Substitutions in a nanobody designed against a Chloroflexota cytotoxin

The target was a cytotoxin from Chloroflexota, possibly a single domain of it: MKFRPIQTFWKAYADLPADIKEQARVAFRRFQDGVEHPPFHPLLRIRKMQGHSDIWEGHVNLQYVFTFHIEYDSETGEPTYIFRNIGTHDIYRRP

The starting nanobody, numbered sequentially along its chain, was: DVQLQASGGGSVQAGGSLRLSCVASQNIDFLFSVGWYRQVPGSQRERVALIDDYKTTYAGSVEGRFTISRDNAKNSIYLQMNNLKPEDSAVYYCRAEWLTAYWGQGTQVTVSS

Folding the sequences together gives this model.
């Protein structure tokens, strides 16, 4: 399995406050662990986004969220988790 | 998938310099830790230099002689190798990692005495 940020995600991440970046690193490690050893950590609150059939959200903390979708290799079925955006709940306008 | 293309290897005499380059197929900005590794046949790859969250570290055997840098606008990672020694001869690999690690193809560096 693989994890890949898109340009929107890494640009948004780069603009986060330093303390939020540190919390996000913890959240990303929890995410990776939950993919490798289900279930996801409860604090991530992973769920599908309302109004989006293929986009998921997770939480850094109460105020900060990230979004992702999953692409599958057509030959091997191996998933790639595509991290799309990160920020306050304002990112729901562009998840 | 992130693809990395390493280049800049070659043959030099001891005391010489080389600059290795590694270009990524997508943006590898500050989320990625980036580094250079080297391997001689029969040994494990050893880390030579790493940039992780703005911090730079070097193997003791290359400190003061090698400089890693990144140019995020060009999606590129560099290794400037000065005052090369025969023991620096190896295949050099670039690596970029955010949760998943991606490796470049090796580039051979050969330093003759």
């Amino acid at each position: 399995m693989k994890f890949r940020p898109i340009q929107t995600f890494w640009k948004a991440y780069a603009d986060l406050p330093a303390d939020i970046k540190e919390q996000a690193r913890v959240a990303f490690r929890r995410f990776q662990d939950g993919v490798e050893h289900p279930p996801f950590h409860p604090l991530l609150r992973i769920r599908k986004m309302q109004g989006h059939s293929d986009i998921w959200e997770g939480h850094v903390n109460l105020q900060y969220v990230f979004t992702f979708h999953i692409e599958y290799d057509s030959e091997t079925g191996e998933p790639t988790y595509i991290f799309r955006n990160i920020g306050t709940h304002d990112i729901y306008r562009r998840p | 998938d992130v693809q990395l293309q390493a280049s800049g290897g070659g043959s030099v005499q001891a005391g010489g310099s080389l600059r290795l380059s590694c270009v990524a197929s997508q943006n590898i900005d500050f989320l990625f830790s980036v580094g250079w590794y080297r391997q001689v046949p029969g040994s494990q790859r050893e880390r030579v230099a790493l940039i992780d969250d703005y911090k730079t570290t070097y193997a003791g055997s290359v400190e003061g002689r090698f400089t890693i840098s990144r140019d995020n606008a060009k999606n590129s990672i560099y290794l400037q190798m000065n005052n090369l020694k025969p023991e620096d001869s190896a295949v050099y690999y670039c690596r970029a990692e955010w949760l998943t690690a991606y490796w470049g193809q090796g580039t051979q560096v050969t330093v003759s005495s």

No experiments were involved, and all structures and binding effects are computational predictions.

The first design, Thr100Asp in CDR3, was predicted to be tolerated, with little change from the starting sequence. Neither could be placed reliably on the target, so the added negative charge could not be tied to a contact. The starting sequence remained the parent sequence, on which further substitutions were made.

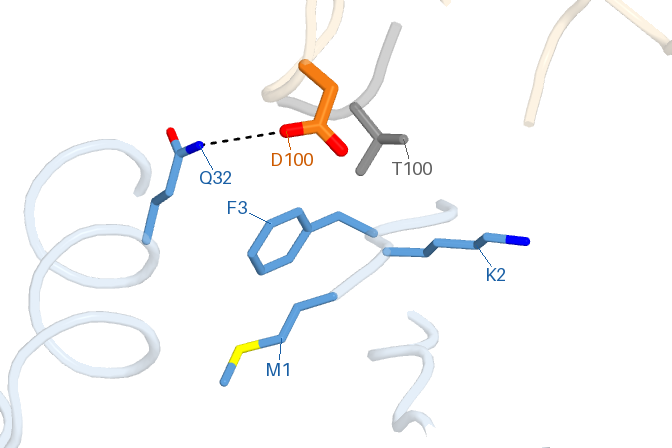
Thr100Asp near target Met1, Lys2, Phe3 and Gln32, with the old side chain gray, the new one orange and target residues blue. Each close-up shows one of several predicted models, with close polar atoms joined by dashes; the text goes by what most predictions agree on, which may be fewer bonds.

Asp53Trp in CDR2 was predicted to be damaging and was not kept. It replaced a small acid with a bulky aromatic ring, but the binding position was uncertain before and after, leaving the cause open.

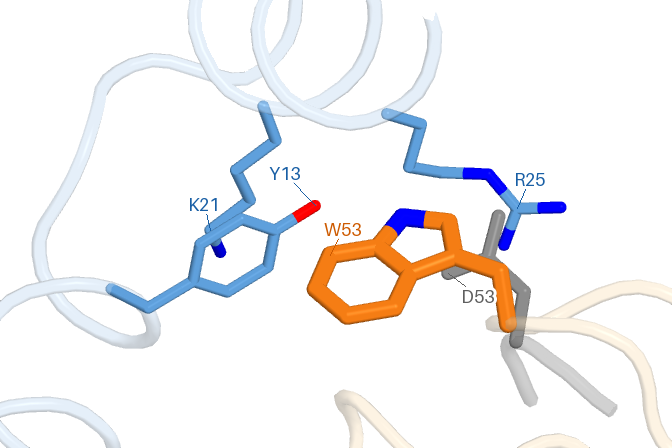
Asp53Trp near target Tyr13, Lys21 and Arg25.

With Asn27Pro in CDR1, predicted affinity was essentially unchanged. Proline restricts the backbone, yet the nanobody still had no well-defined position on the target, and Asn27 was retained.

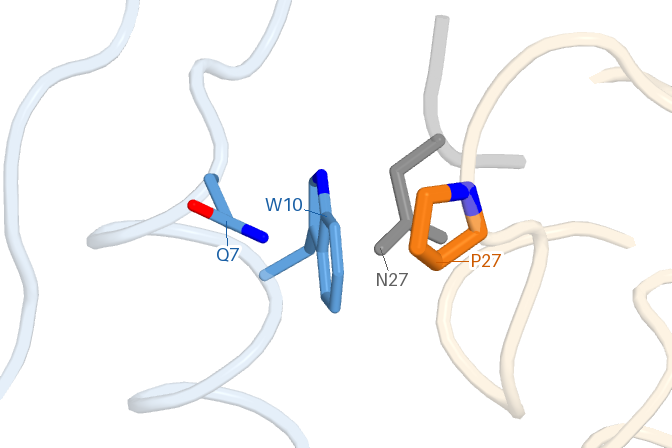
Asn27Pro near target Gln7 and Trp10.

Phe30Gln with Leu31Asp gave a poorer predicted binder and was discarded. Two hydrophobic CDR1 side chains became polar, which may have removed surface useful for binding, although neither complex was reliable enough to show this.

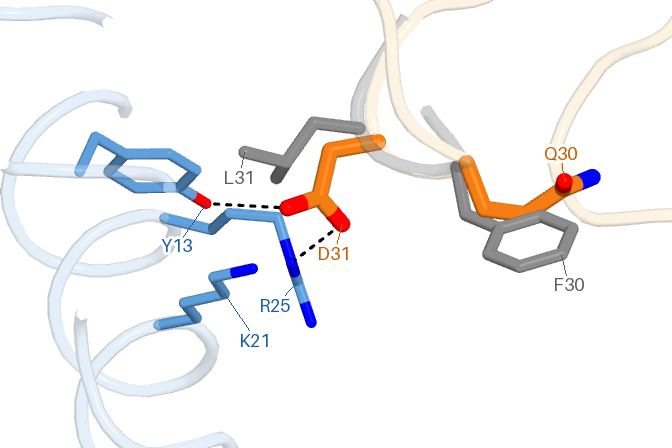
Phe30Gln and Leu31Asp near target Tyr13, Lys21 and Arg25, with the old binder laid onto the new pose.

The Trp98Tyr design was expected to be a weaker binder, so Trp98 stayed in CDR3. Tyrosine offers a smaller ring with a polar hydroxyl, but with the placement still unresolved, no particular contact could be held responsible.

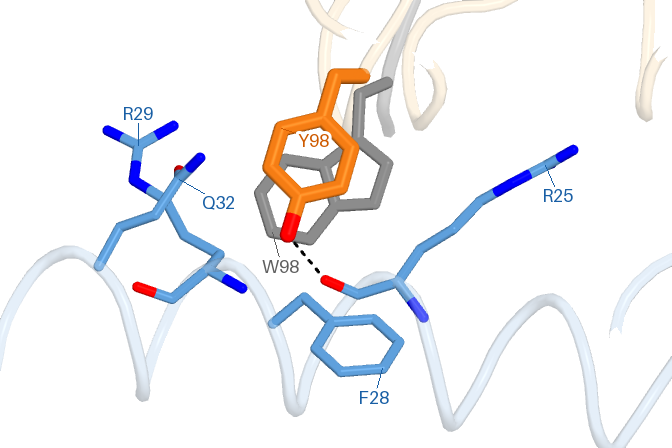
Trp98Tyr near target Arg25, Phe28, Arg29 and Gln32, with the old binder laid onto the new pose.

Tyr54Lys in CDR2 was predicted to be advantageous and became the parent sequence. The nanobody now adopted a defined position, with CDR1 and CDR3 against a largely aromatic target surface. Lys54 itself made no persistent contact with the target, so direct contacts did not explain the gain.

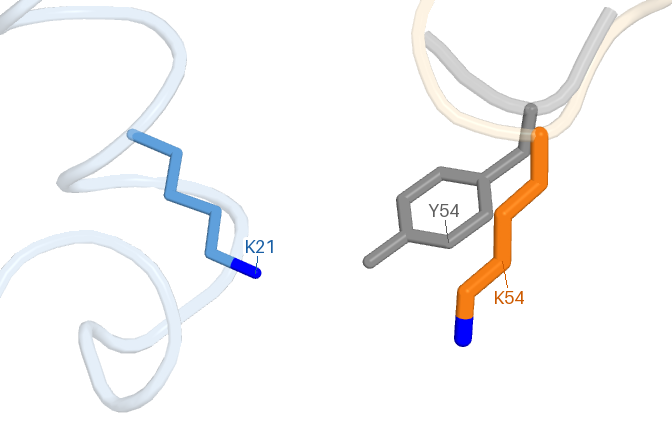
Tyr54Lys near target Lys21.

Predicted affinity fell sharply with Asp52Trp and Leu99Phe, and the pair was rejected. In the parent sequence, Asp52 in CDR2 formed a salt bridge with target Arg25. Leu99 in CDR3 lay against target Phe3 and Phe28 and made a backbone hydrogen bond to target Gln32. The new design had no reliable placement. Removing the charge pair or crowding the leucine site could each have been responsible.

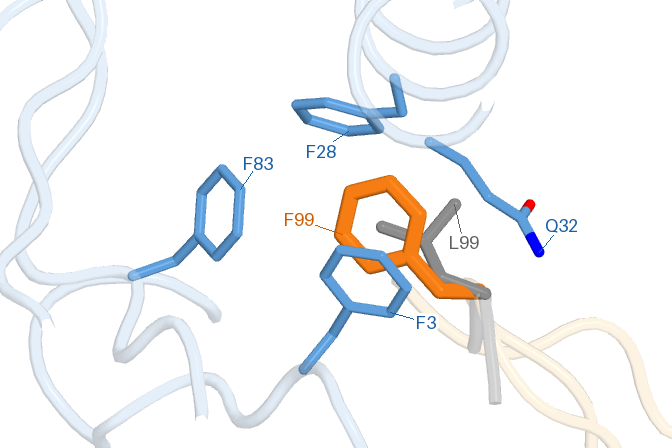
Leu99Phe near target Phe3, Phe28, Gln32 and Phe83.

Asn27Glu with Leu99Arg was predicted to bind far more weakly and was also dropped. Asn27 had rested against target Trp10, and Leu99 against the two target phenylalanines, but the binding position now became uncertain. Both substitutions brought charge to aromatic surfaces, where shedding water is costly, though their effects could not be separated.

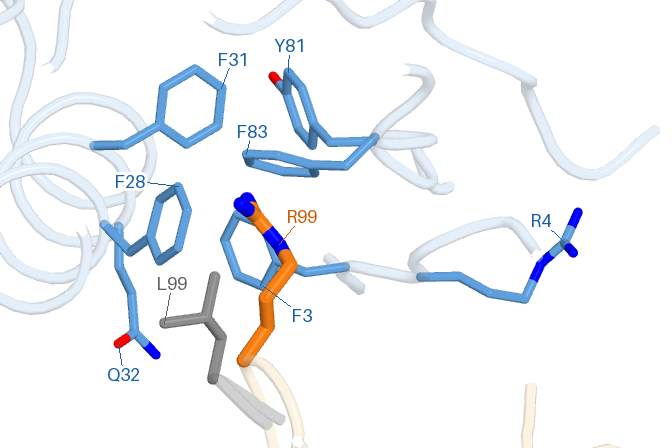
Leu99Arg near target Phe3, Arg4, Phe28, Phe31, Gln32, Tyr81 and Phe83, with the variant laid onto the earlier design's pose.

Trp98Met was predicted to be severely damaging and was not adopted. Trp98 had been nestled among target Phe3, Arg4, Pro5, Phe9, Phe28 and Phe83, a mostly hydrophobic pocket between strand and helix residues. With methionine, the complex was no longer well defined. A slender, flexible chain probably could not fill the space occupied by the broad indole ring.

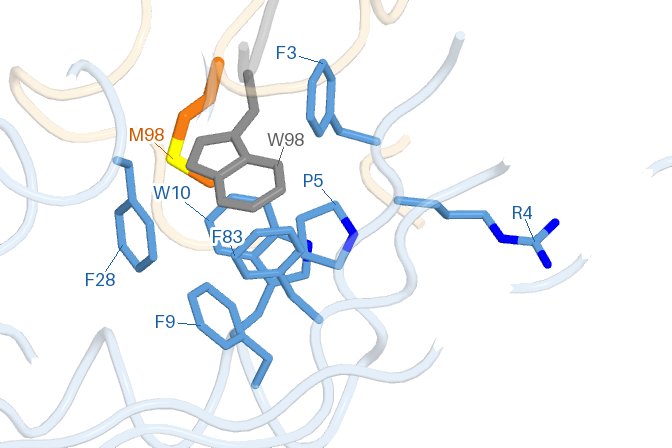
Trp98Met near target Phe3, Arg4, Pro5, Phe9, Trp10, Phe28 and Phe83.

Combining Leu31Tyr with Leu99Ile produced a poorer predicted binder, leaving the parent sequence unchanged. Leu31 had contacted target Pro5, Phe9, Trp10 and Tyr13, while Leu99 met target Phe3 and Phe28. The design could not be positioned with certainty. The larger ring at 31 or the branch close to the backbone at 99 may have fitted poorly.

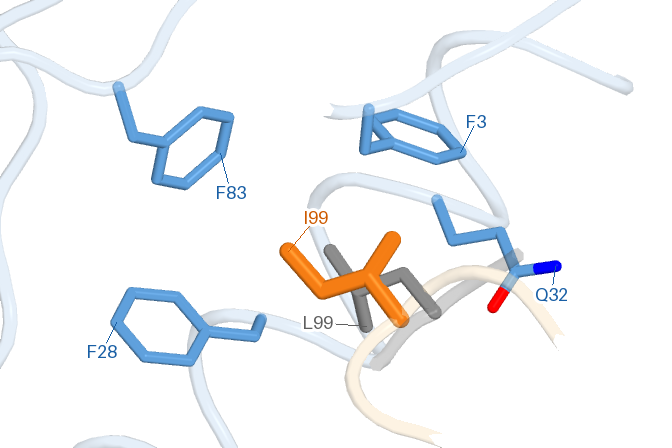
Leu99Ile near target Phe3, Phe28, Gln32 and Phe83.

Predicted affinity fell with Trp98Phe, which was set aside. Although phenylalanine kept an aromatic ring for the pocket around target Phe9, Phe28 and Phe83, the defined placement was lost. Together with the tyrosine and methionine designs, this suggested that the site needed the size and shape of tryptophan, beyond hydrophobic or aromatic character alone.

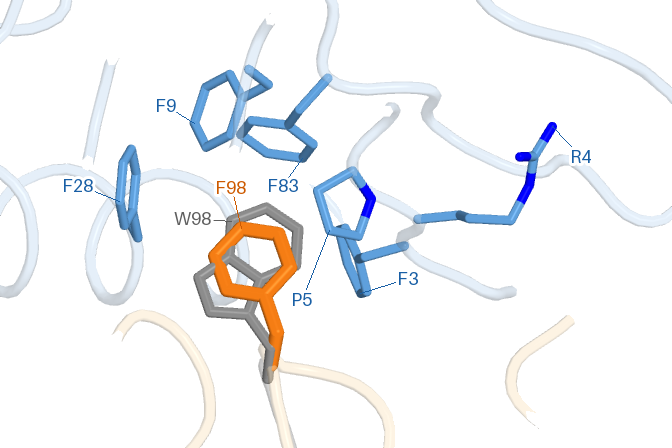
Trp98Phe near target Phe3, Arg4, Pro5, Phe9, Phe28 and Phe83.

Thr100Asp with Tyr102Trp, both in CDR3, was expected to be a stronger binder and became the parent sequence. Asp100 kept the hydrogen bond that threonine had made to the backbone of target Phe3 and added packing against that residue. Tyr102 had grazed target Lys2 and Phe3, and Trp102 grazed only Phe3.

The nanobody also shifted. Its Gln26 gained a hydrogen bond and packing with target Trp10, and its Asp29 exchanged contact with Trp10 for a salt bridge to target Lys21. Binder Asp1 lost a salt bridge to target Lys2, and binder Leu31 moved off target Pro5. The benefit may have come from this reseating. Thr100Asp alone had been neutral, but in a different parent sequence, so neither substitution could be given the credit.

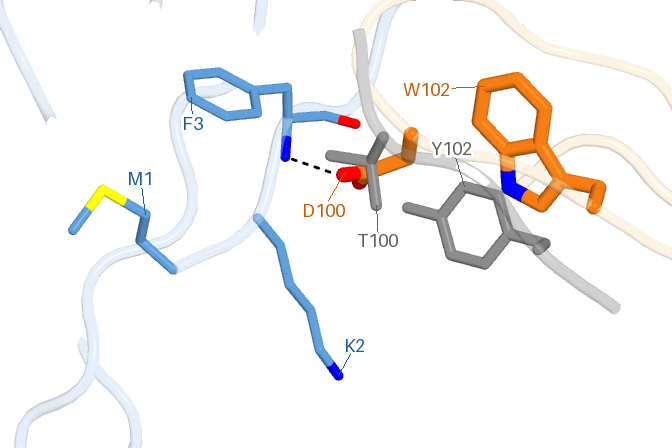
Thr100Asp and Tyr102Trp near target Met1, Lys2 and Phe3.

The Phe30Met design was predicted to bind much more tightly and was carried forward. Phe30 had contacted target Pro5, Trp10 and Tyr13. Met30 kept these partners, also reached target Phe9 and Phe28, and made a backbone hydrogen bond to target Arg25. A flexible hydrophobic chain probably settled between the aromatic residues better than a rigid ring. Elsewhere, binder Gln26 moved its hydrogen bond from target Trp10 to Gln7, binder Asn27 left Trp10, and an unfavorable approach between binder Asp53 and target Glu22 disappeared.

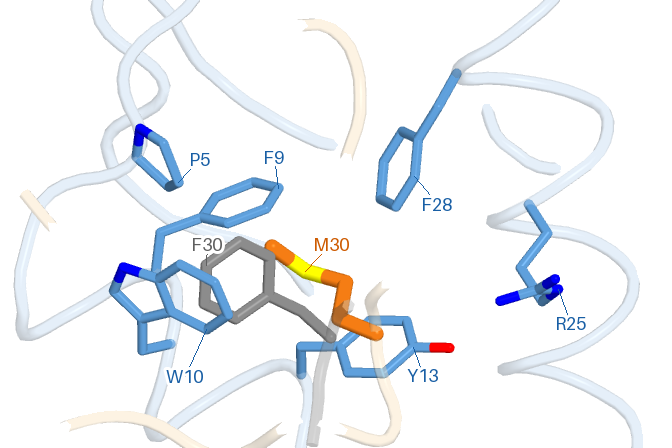
Phe30Met near target Pro5, Phe9, Trp10, Tyr13, Arg25 and Phe28.

Leu31Ile with Asp100Gly caused a large fall in predicted affinity and was not retained. Leu31 had made a backbone hydrogen bond to target Arg25, whereas Ile31 only brushed Arg25 and Trp10. Gly100 gave up the packing of Asp100 against target Lys2 and Phe3, along with the hydrogen bond to the Phe3 backbone. Binder Met30 also lost target Pro5 and its bond to Arg25, and binder Trp98 lost target Phe3. Both loops appeared to have loosened.

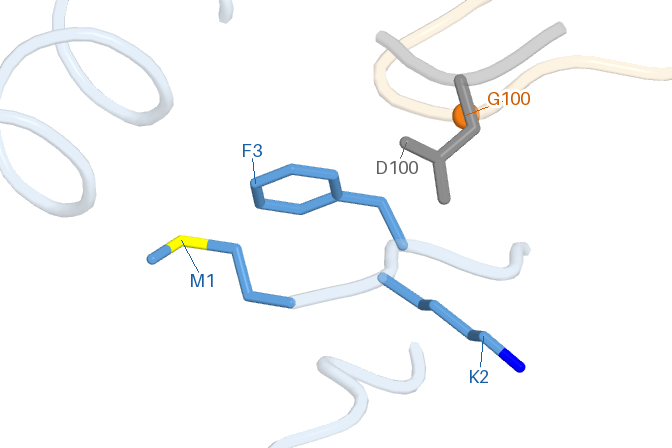
Asp100Gly near target Met1, Lys2 and Phe3.

Phe32Thr with Asp100Glu was a much poorer predicted binder and was rejected. Phe32 in CDR1 had covered Arg25, Phe28 and Arg29 on a target helix, but the small threonine made only marginal contact with Arg25. Glu100 preserved the hydrogen bond to the target Phe3 backbone without the packing of aspartate, and binder Met30 lost its bond to target Arg25. An aromatic ring can lie well against arginine side chains, so its removal plausibly contributed.

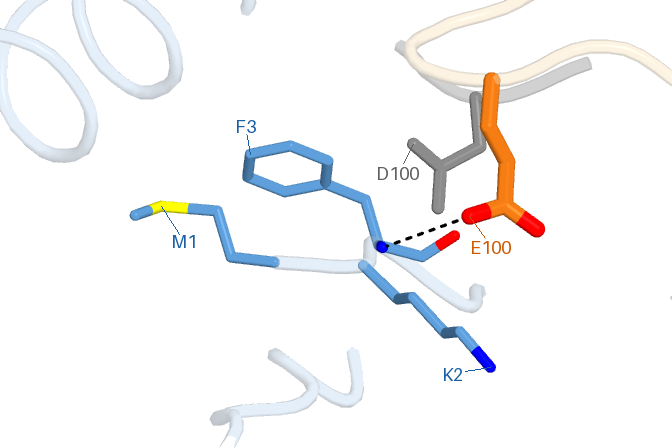
Asp100Glu near target Met1, Lys2 and Phe3.

Phe32Leu with Asp100Thr was predicted to bind more weakly, and the parent sequence was kept. Leu32 still met target Arg25 and Arg29 but no longer reached Phe28, while Thr100 made only slight contact with target Phe3. New salt bridges joined binder Asp52 to target Arg29 and binder Lys54 to target Glu22. These apparently did not offset the losses, which included the bonds to target Arg25 from binder Met30, Leu31 and Asp53.

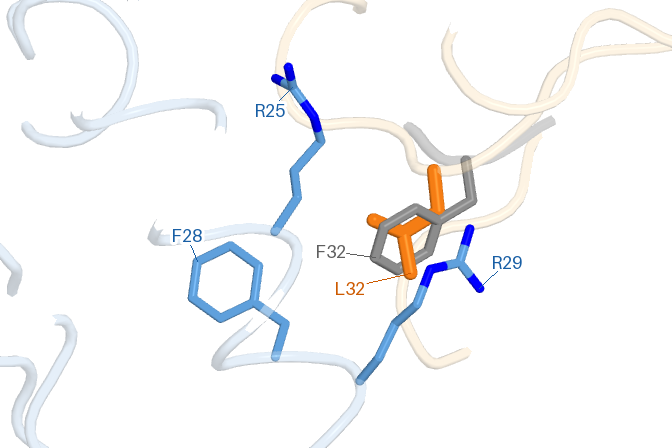
Phe32Leu near target Arg25, Phe28 and Arg29.

Met30Phe with Leu99Phe was predicted to be highly damaging and was discarded. Met30 had filled the aromatic site around target Phe9 and Trp10, and Leu99 had lain against target Phe3, Phe28, Gln32 and Phe83. With both rings introduced, no dependable binding position remained. Reversing the favorable Phe30Met substitution probably accounted for some of the loss, and Phe99 may have added crowding.

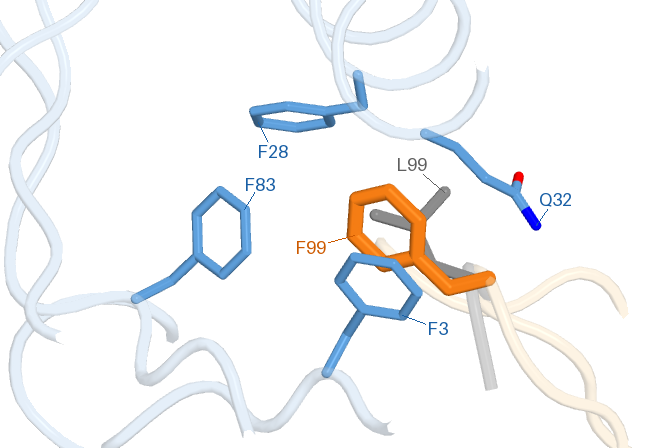
Leu99Phe near target Phe3, Phe28, Gln32 and Phe83.

The design carrying Leu99Trp and Asp100Phe was expected to be a far weaker binder and was not pursued. Leu99 and Asp100 had combined close packing with hydrogen bonds to target Gln32 and the target Phe3 backbone, respectively. Their replacement left the complex unresolved, possibly because adjacent large rings could not be accommodated beside the target's N-terminal strand.

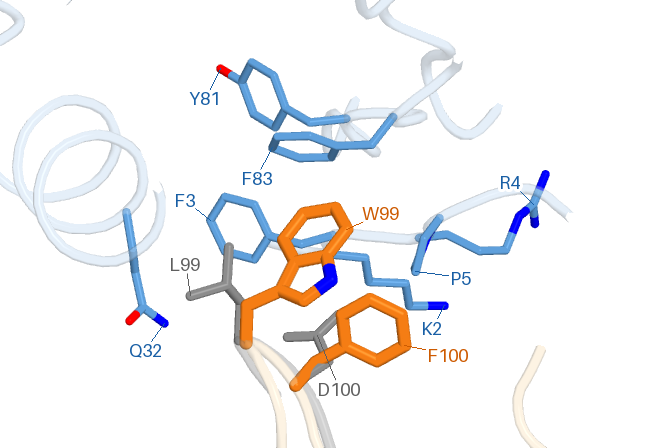
Leu99Trp and Asp100Phe near target Lys2, Phe3, Arg4, Pro5, Gln32, Tyr81 and Phe83, with the variant laid onto the earlier design's pose.

Predicted affinity rose with Leu31Met and Ala101Pro, and both were kept. Met31 preserved the backbone hydrogen bond to target Arg25 and added contact with target Trp10, perhaps through its longer reach. Neither alanine nor proline at 101 in CDR3 engaged the target consistently, though proline may have stiffened the loop. Binder Trp102 gained contact with target Met1, while binder Asp100 lost its packing against target Phe3. The two contributions were not separated.

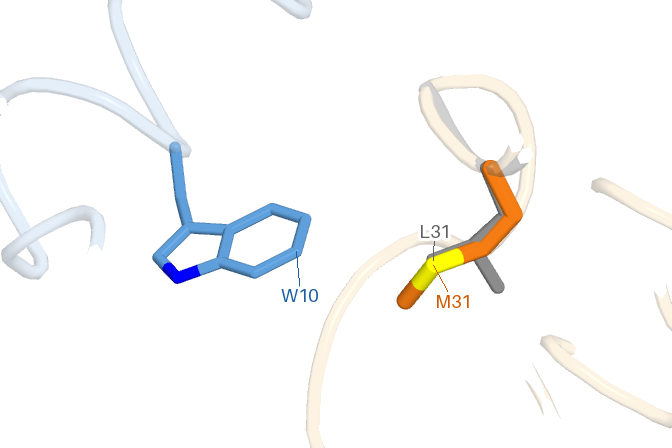
Leu31Met near target Trp10.

This design was the best overall and a far better predicted binder than the start, with a well-defined modelled interface. It carried Phe30Met, Leu31Met, Tyr54Lys, Thr100Asp, Ala101Pro and Tyr102Trp: DVQLQASGGGSVQAGGSLRLSCVASQNIDMMFSVGWYRQVPGSQRERVALIDDKKTTYAGSVEGRFTISRDNAKNSIYLQMNNLKPEDSAVYYCRAEWLDPWWGQGTQVTVSS

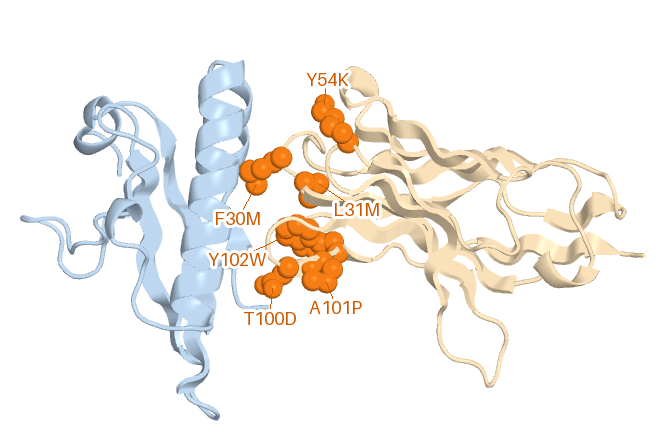
The whole final complex, with the target pale blue, the binder pale orange and side chains that differ from the start as orange spheres.

Against this target, the predictions favored a hydrophobic center with shapes closely matched to the target's aromatic residues. The clearest preferences were tryptophan at binder position 98, among target Phe3, Pro5, Phe9, Phe28 and Phe83, and flexible methionine at 30, reaching target Phe9, Trp10, Tyr13 and Phe28. Evidence from paired substitutions also supported leucine at 99, phenylalanine at 32 over target Arg25, Phe28 and Arg29, and methionine at 31 beside target Trp10.

Around that center, the favored design used Asp100 to hydrogen bond with the backbone of target Lys2 and Phe3, and Trp102 to contact target Met1, Pro5 and Trp10. Binder Asp29 and Asp53 paired with target Lys21 and Arg25, and Lys54 was preferred to tyrosine for reasons that remained unclear. The predictions argued against smaller residues at 98 and, less directly, against bulky or charged residues at 99, loss of the ring at 32, and changes that disturbed the backbone hydrogen bonds from positions 30 and 31 to target Arg25.